Mutating a helical minibinder against cyanate hydratase

A lysine on a loop of Synechococcus sp. cyanate hydratase is the most distinctive residue of this site: its charge pairs with two aspartates of the starting design, while its backbone makes hydrogen bonds with two asparagines. That design is a 79-residue minibinder that meets the target mainly through helices 1 and 2. All structures and binding changes here come from a computational prediction of each variant's interface, and none is measured.

Target sequence: MTSAITEQLLKAKKAKGITFTELEQLLGRDEVWIASVFYRQSTASPEEAEKLLTALGLDLALADELTTPPVKGCLEPVIPTDPLIYRFYEIMQVYGLPLKDVIQEKFGDGIMSAIDFTLDVDKVEDPKGDRVKVTMCGKFLAYKKW

Starting binder: SKAREAFKELVEDAADELELYLVRKYEGASPGIQNALINLFQDIKDAIDRYDKNGDSREQLIQNLKGALERFLRRLAAQ

Each mutant is built on and compared with the reference, meaning the best design so far. Mutations are always in the binder.

Mutant 1. D46K/R71F changes helices 2 and 3. Binder D46 rests against target S42 and T43, hydrogen bonds to T43 and pairs with that lysine, K72; binder R71 lies on target P69. The pair is predicted to diminish binding and is dropped. K46 retains only the packing against T43, and F71 just grazes target V71. A positive charge near K72 is a plausible culprit, though the second mutation may contribute.

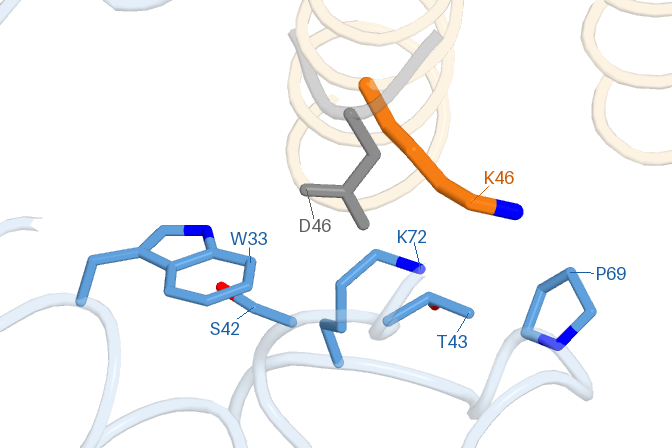
D46K, with the old side chain in gray, the new one in orange, and target W33, S42, T43, P69 and K72 in blue. In every panel, a dashed line is a polar contact in that particular model; only those that persist from model to model count as bonds in the text.

Mutant 2. P31Y/D46H replaces a proline touching target P77 and the aspartate that links target T43 and K72. Predicted affinity is about the same, so the reference stands. Y31 spreads across target residues C74 to P77 and hydrogen bonds to the backbone of C74 and E76. H46 keeps a backbone hydrogen bond to T43 but loses the salt bridge. Either that bridge is dispensable or the tyrosine compensates.

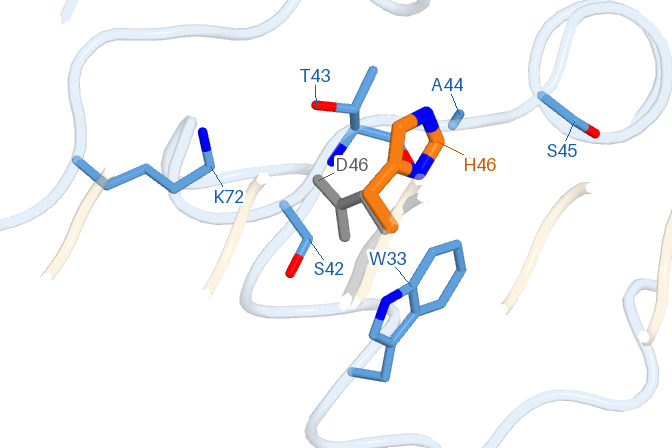
D46H beside target S42, T43, A44, S45 and K72.

Mutant 3. In Q42F/D49Q, the original glutamine leans on target K72 and hydrogen bonds to the backbone of target A114, while the aspartate pairs with target R29. Binding is expected to stay level, and neither mutation is kept. F42 touches both K72 and A114, and Q49 hydrogen bonds to R29. Each position holds its partners through different chemistry, which may be why little changes.

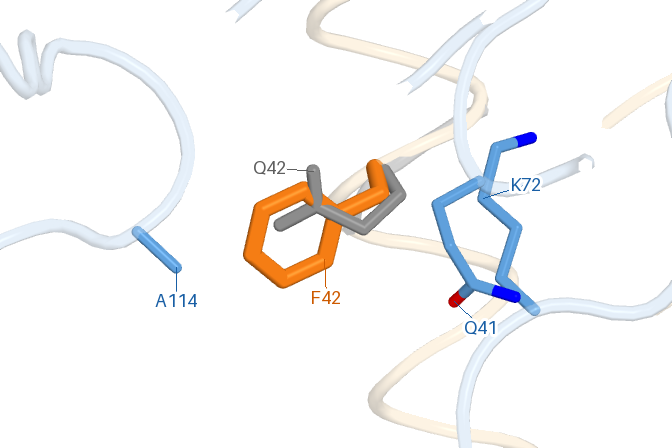
Q42F with target Q41, K72 and A114.

Mutant 4. P31I/D43Y alters the proline on target P77 and the other aspartate paired with target K72. Predicted affinity falls sharply, leaving the reference as it was. I31 still touches P77, while Y43 lies against target P69, P70 and K72 and hydrogen bonds to the P70 backbone. The ring may be a poor trade for the salt bridge, although helix 1 also loses contacts and neither mutation is tested alone.

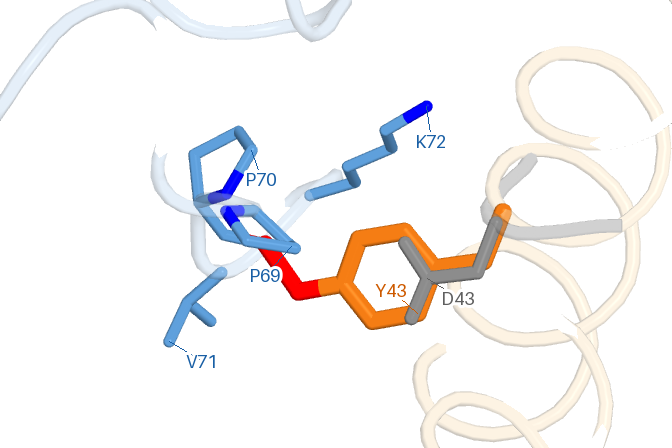
D43Y alongside target P69, P70, V71 and K72.

Mutant 5. D16L/Q42G replaces a helix 1 aspartate that pairs with target K139 and touches L141, plus the glutamine contacting target K72 and A114. This mutant is expected to be a stronger binder and becomes the reference. L16 sits among target I115, D116, K139 and L141, whereas G42 hardly reaches K72. Leucine probably suits the nonpolar surface of I115 and L141 better than a carboxylate, which is costly to strip of water, but the glycine may share the credit.

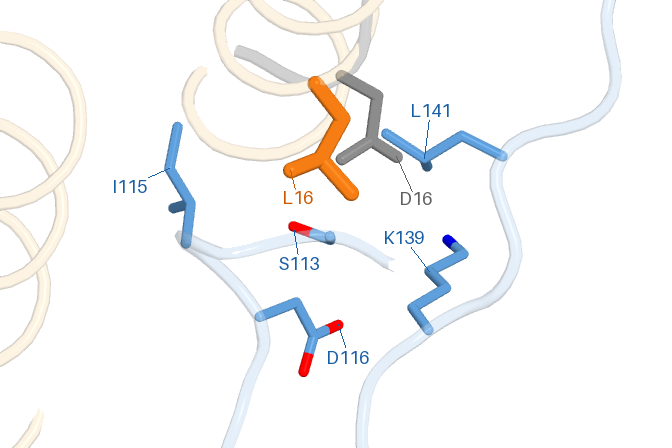
D16L among target S113, I115, D116, K139 and L141.

Mutant 6. R75L changes a helix 3 arginine that only brushes target V71. Predicted binding is essentially unchanged, and the mutation is left behind. Binder L75 has no persistent target contact, suggesting that this position is peripheral.

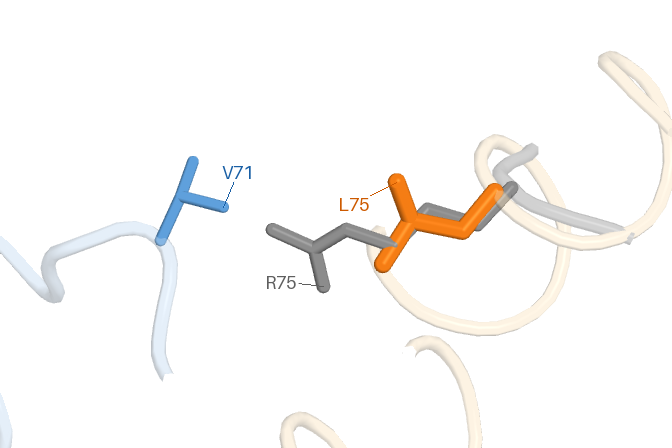
R75L near target V71.

Mutant 7. A15M/N39Q lengthens an alanine that scarcely meets target I115 and an asparagine that rests on target K72 and hydrogen bonds to its backbone. The combination is expected to hurt and is set aside. Both new residues make much the same contacts, so they do not explain the result directly. Nearby, binder N35 and I38 lose their contacts with K72, hinting at a disturbed fit along that loop.

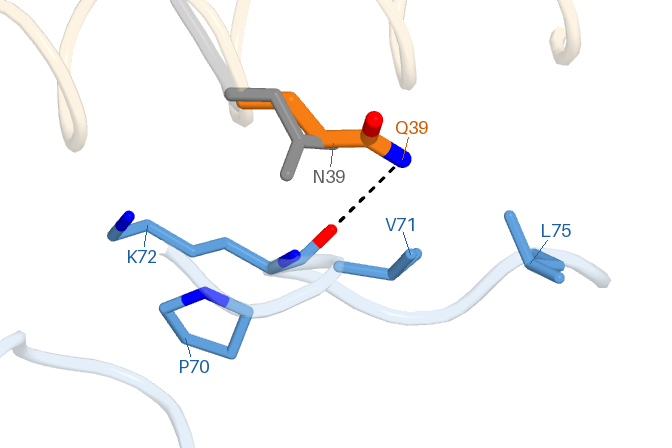
N39Q with target P70, V71, K72 and L75.

Mutant 8. E17Y/D46S removes two acids, one paired with target K144 and the other engaging target S42, T43 and K72. Predicted affinity holds steady, and the reference stays. Y17 lies against K144 and hydrogen bonds to it, while S46 barely reaches T43. Unless the tyrosine hides a loss, D46 matters less than its contacts suggest.

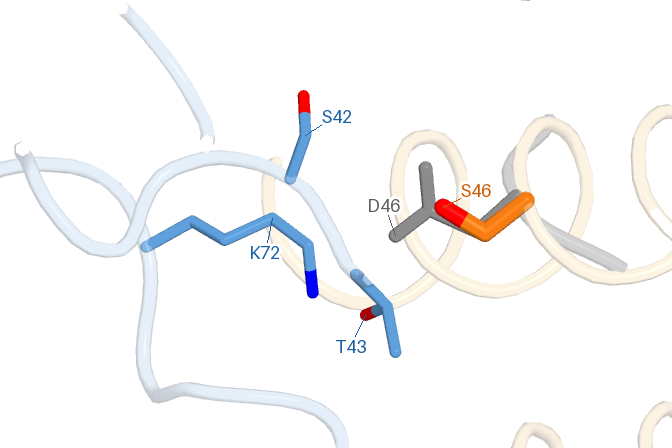
D46S beside target S42, T43 and K72.

Mutant 9. In N35A/K53Q, the original asparagine hydrogen bonds to the backbone of target K72 and C74 and touches target L75; the lysine sits against the similarly charged target R29. The mutant is expected to be a weaker binder and is discarded. Q53 gains a hydrogen bond to R29, but A35 makes no lasting target contact. Losing the asparagine's hold on the loop seems the likelier cause, without clearing K53Q.

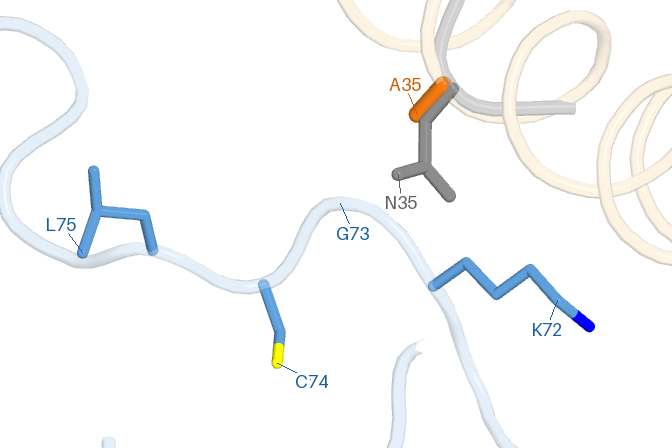
N35A next to target K72, G73, C74 and L75.

Mutant 10. D46R/N54F changes the aspartate at target T43 and K72 and an asparagine that touches target S45 and hydrogen bonds to E48. It is predicted to diminish binding greatly and is not retained. R46 merely rests on T43, and F54 meets S45 and E48 without the hydrogen bond. As with lysine at position 46, repulsion from K72 is plausible, perhaps compounded by putting a nonpolar ring against an acid.

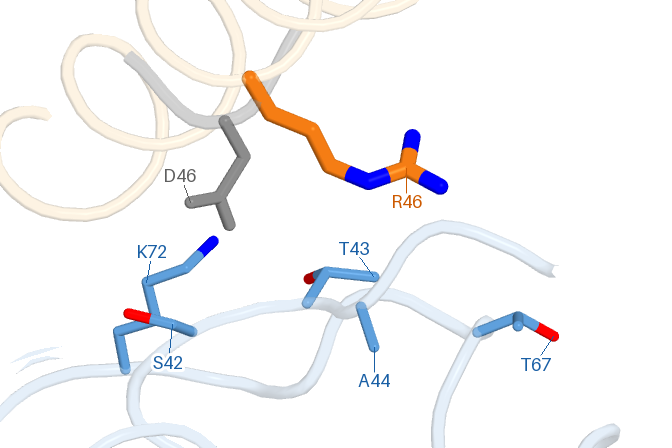
D46R with target S42, T43, A44, T67 and K72.

Mutant 11. L16N/E17D replaces the leucine nestled among target I115, D116, K139 and L141 and shortens the glutamate paired with target K144. Predicted affinity falls, so the reference is unchanged. N16 touches only L141, and D17 no longer reaches K144. This fits a preference for a hydrophobic residue at position 16, though the lost salt bridge could also count.

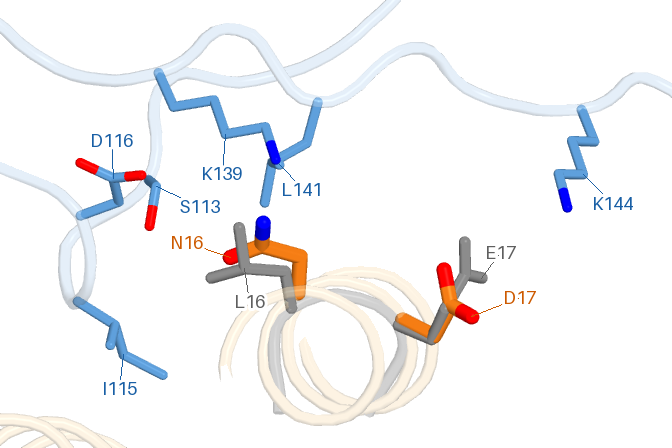
L16N and E17D with target I115, D116, K139, L141 and K144.

Mutant 12. E17A/F41Y changes the same glutamate at target K144 and a phenylalanine lying on target I115. It is expected neither to help nor to hurt, and is not carried forward. A17 loses touch with the target, while Y41 contacts target A114 and I115. The K144 salt bridge therefore looks optional, which points toward L16N as the cost in the previous mutant.

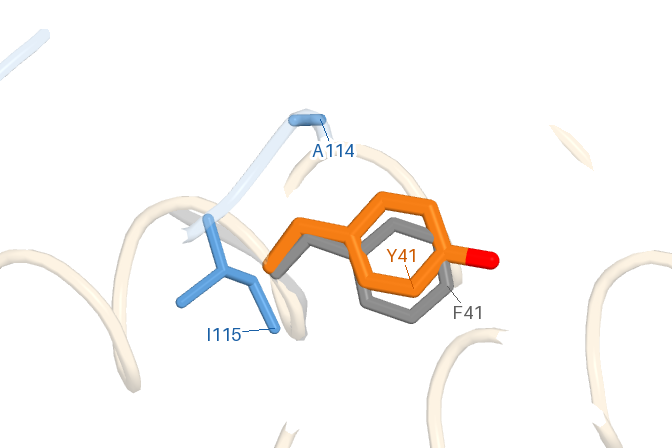
F41Y beside target A114 and I115.

Mutant 13. R24F/R50Y substitutes aromatics for arginines that rest on target Y143 and S45, respectively. The pair is expected to hurt and is rejected. F24 now meets target G110 and I111 as well as Y143, and Y50 adds target P46. The wider packing does not explain the decline; the only contact lost is binder N35's hydrogen bond to target C74, which also disappears in neutral mutants.

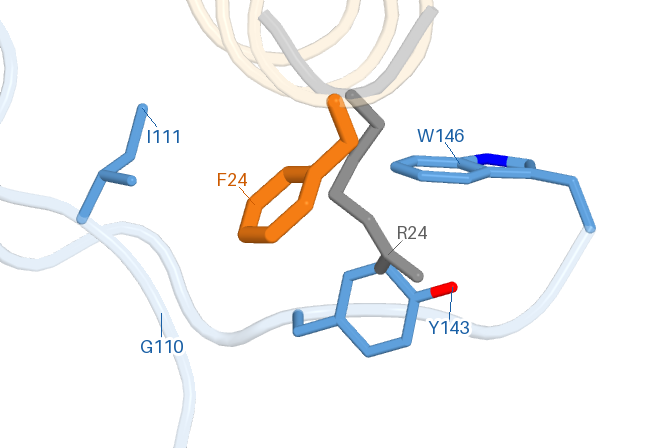
R24F among target G110, I111, Y143 and W146.

Mutant 14. R24Q/L73E changes the arginine on target Y143 and a helix 3 leucine with no persistent target contact. It is predicted to boost binding, and both mutations enter the reference. Q24 stays on Y143 and hydrogen bonds to target W146 and the K144 backbone, while binder L20 trades target I111 for L141, A142 and K144. E73 remains off the interface, so the glutamine's amide is the likelier contributor, although an indirect effect of E73 is possible.

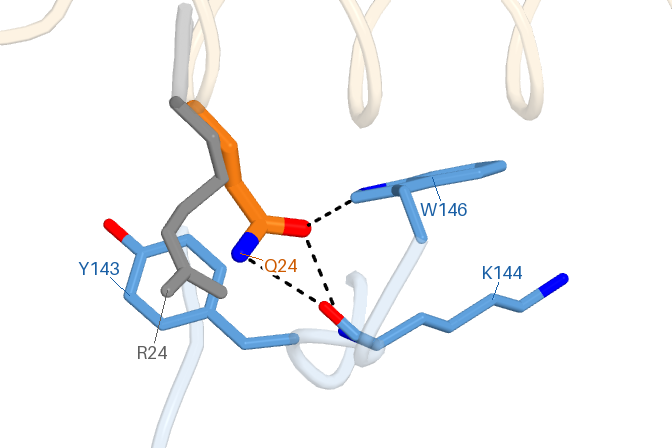
R24Q with target Y143, K144 and W146.

Mutant 15. N39S/K53Q alters the asparagine that touches target V71 and K72 and hydrogen bonds to the K72 backbone, along with the lysine against target R29. A weaker binder is predicted, and the reference stands. S39 keeps the hydrogen bond but loses V71, and Q53 again hydrogen bonds to R29. Asparagine may fit position 39 better than either serine or glutamine. However, both mutants carrying K53Q fare worse, so it remains a suspect.

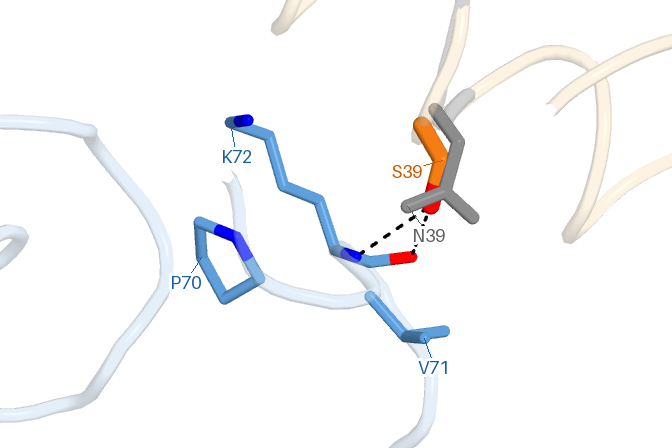
N39S alongside target P70, V71 and K72.

Mutant 16. E12L replaces a helix 1 glutamate that has no steady partner in the reference but lay close to target D116 in the starting design. Predicted affinity rises, making this the new reference. L12 settles against D116, with no contact changes elsewhere. Here the gain belongs to a single mutation, probably because it adds packing and removes a negative charge near another acid.

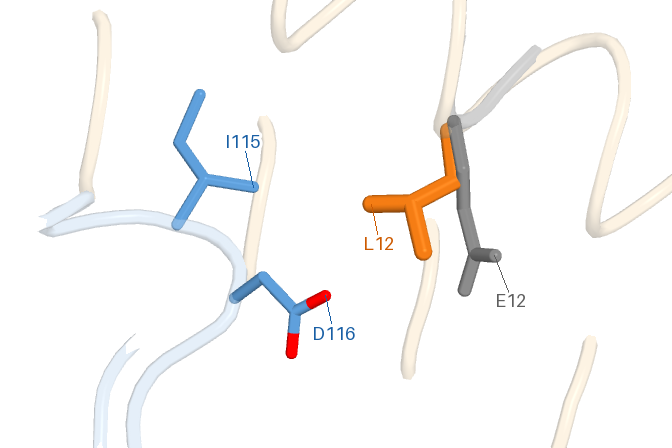
E12L near target I115 and D116.

Mutant 17. In E19T/D49T, the original glutamate hydrogen bonds to target S113 and the A114 backbone and lies against I115 and L141; the aspartate pairs with target R29. The change is expected to hurt badly and is dropped. T19 touches only L141, T49 hardly meets R29, and binder L16 loses target I115 and D116. Threonine seems too short at both positions. Since D49Q was tolerated in mutant 3, the loss of E19's hydrogen bonds may be the larger cost.

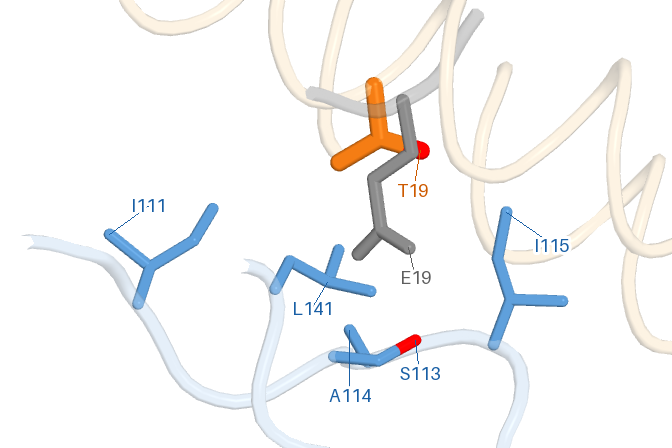
E19T among target I111, S113, A114, I115 and L141.

Mutant 18. L20Y/D46H changes a leucine that covers target L141 through K144 and W146, together with the aspartate at target T43 and K72. Predicted affinity falls steeply, and neither mutation is kept. H46 again holds T43 without the salt bridge. Y20 loses L141 and W146 and hydrogen bonds to the K144 backbone, while binder Q24 loses its bonds to K144 and W146. Because D46H was tolerated in mutant 2, the bulkier tyrosine is the more likely cause.

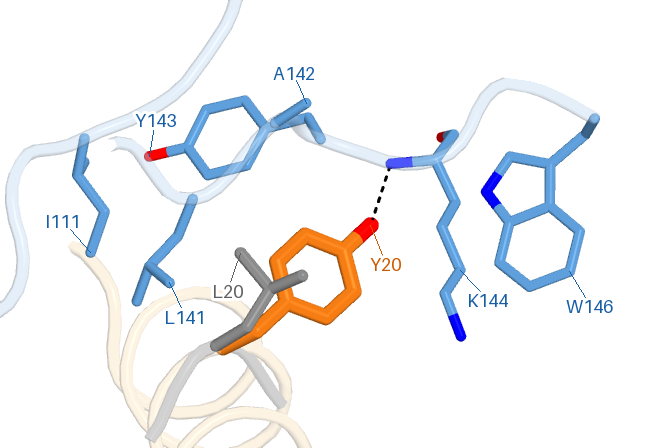
L20Y with target L141, A142, Y143, K144 and W146.

The best design overall is mutant 16, which carries E12L/D16L/R24Q/Q42G/L73E. It is expected to be a much stronger binder than the start, and its interface is predicted with confidence.

Final binder: SKAREAFKELVLDAALELELYLVQKYEGASPGIQNALINLFGDIKDAIDRYDKNGDSREQLIQNLKGALERFERRLAAQ

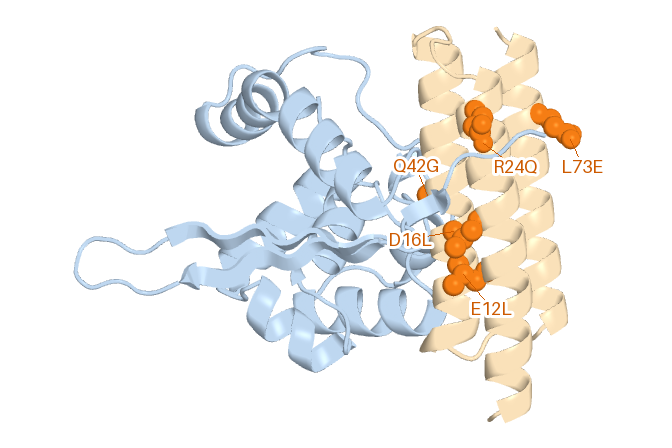
The final complex, with the target in pale blue, the binder in pale orange and the side chains that differ from the start as orange spheres.

On helix 1, the predictions favor medium-sized hydrophobic side chains interleaved with well-placed hydrogen bonding groups. Leucines at binder positions 12, 16 and 20 cover the target surface around I115, D116, L141 and Y143. A glutamate at 19 reaches target S113 and the A114 backbone, and a glutamine at 24 engages target K144 and W146. Position 17 looks more forgiving, as does 75 on helix 3.

On helix 2, the predictions favor keeping the polar contacts: asparagines at 35 and 39 for the backbone of target K72, an aspartate at 43 for its charge, and side chains at 49 and 54 that can bond to target R29 and E48. Position 46 keeps its aspartate but appears to accept serine or histidine.

The changes to avoid, mostly inferred from paired mutations, are an acid at 12, small polar residues at 16, a shortened side chain at 19 or 35, and lysine or arginine at 46. Mutants with aromatics at 20, 24, 43, 50 or 54 are also predicted to bind more weakly, even where the ring touches more of the target.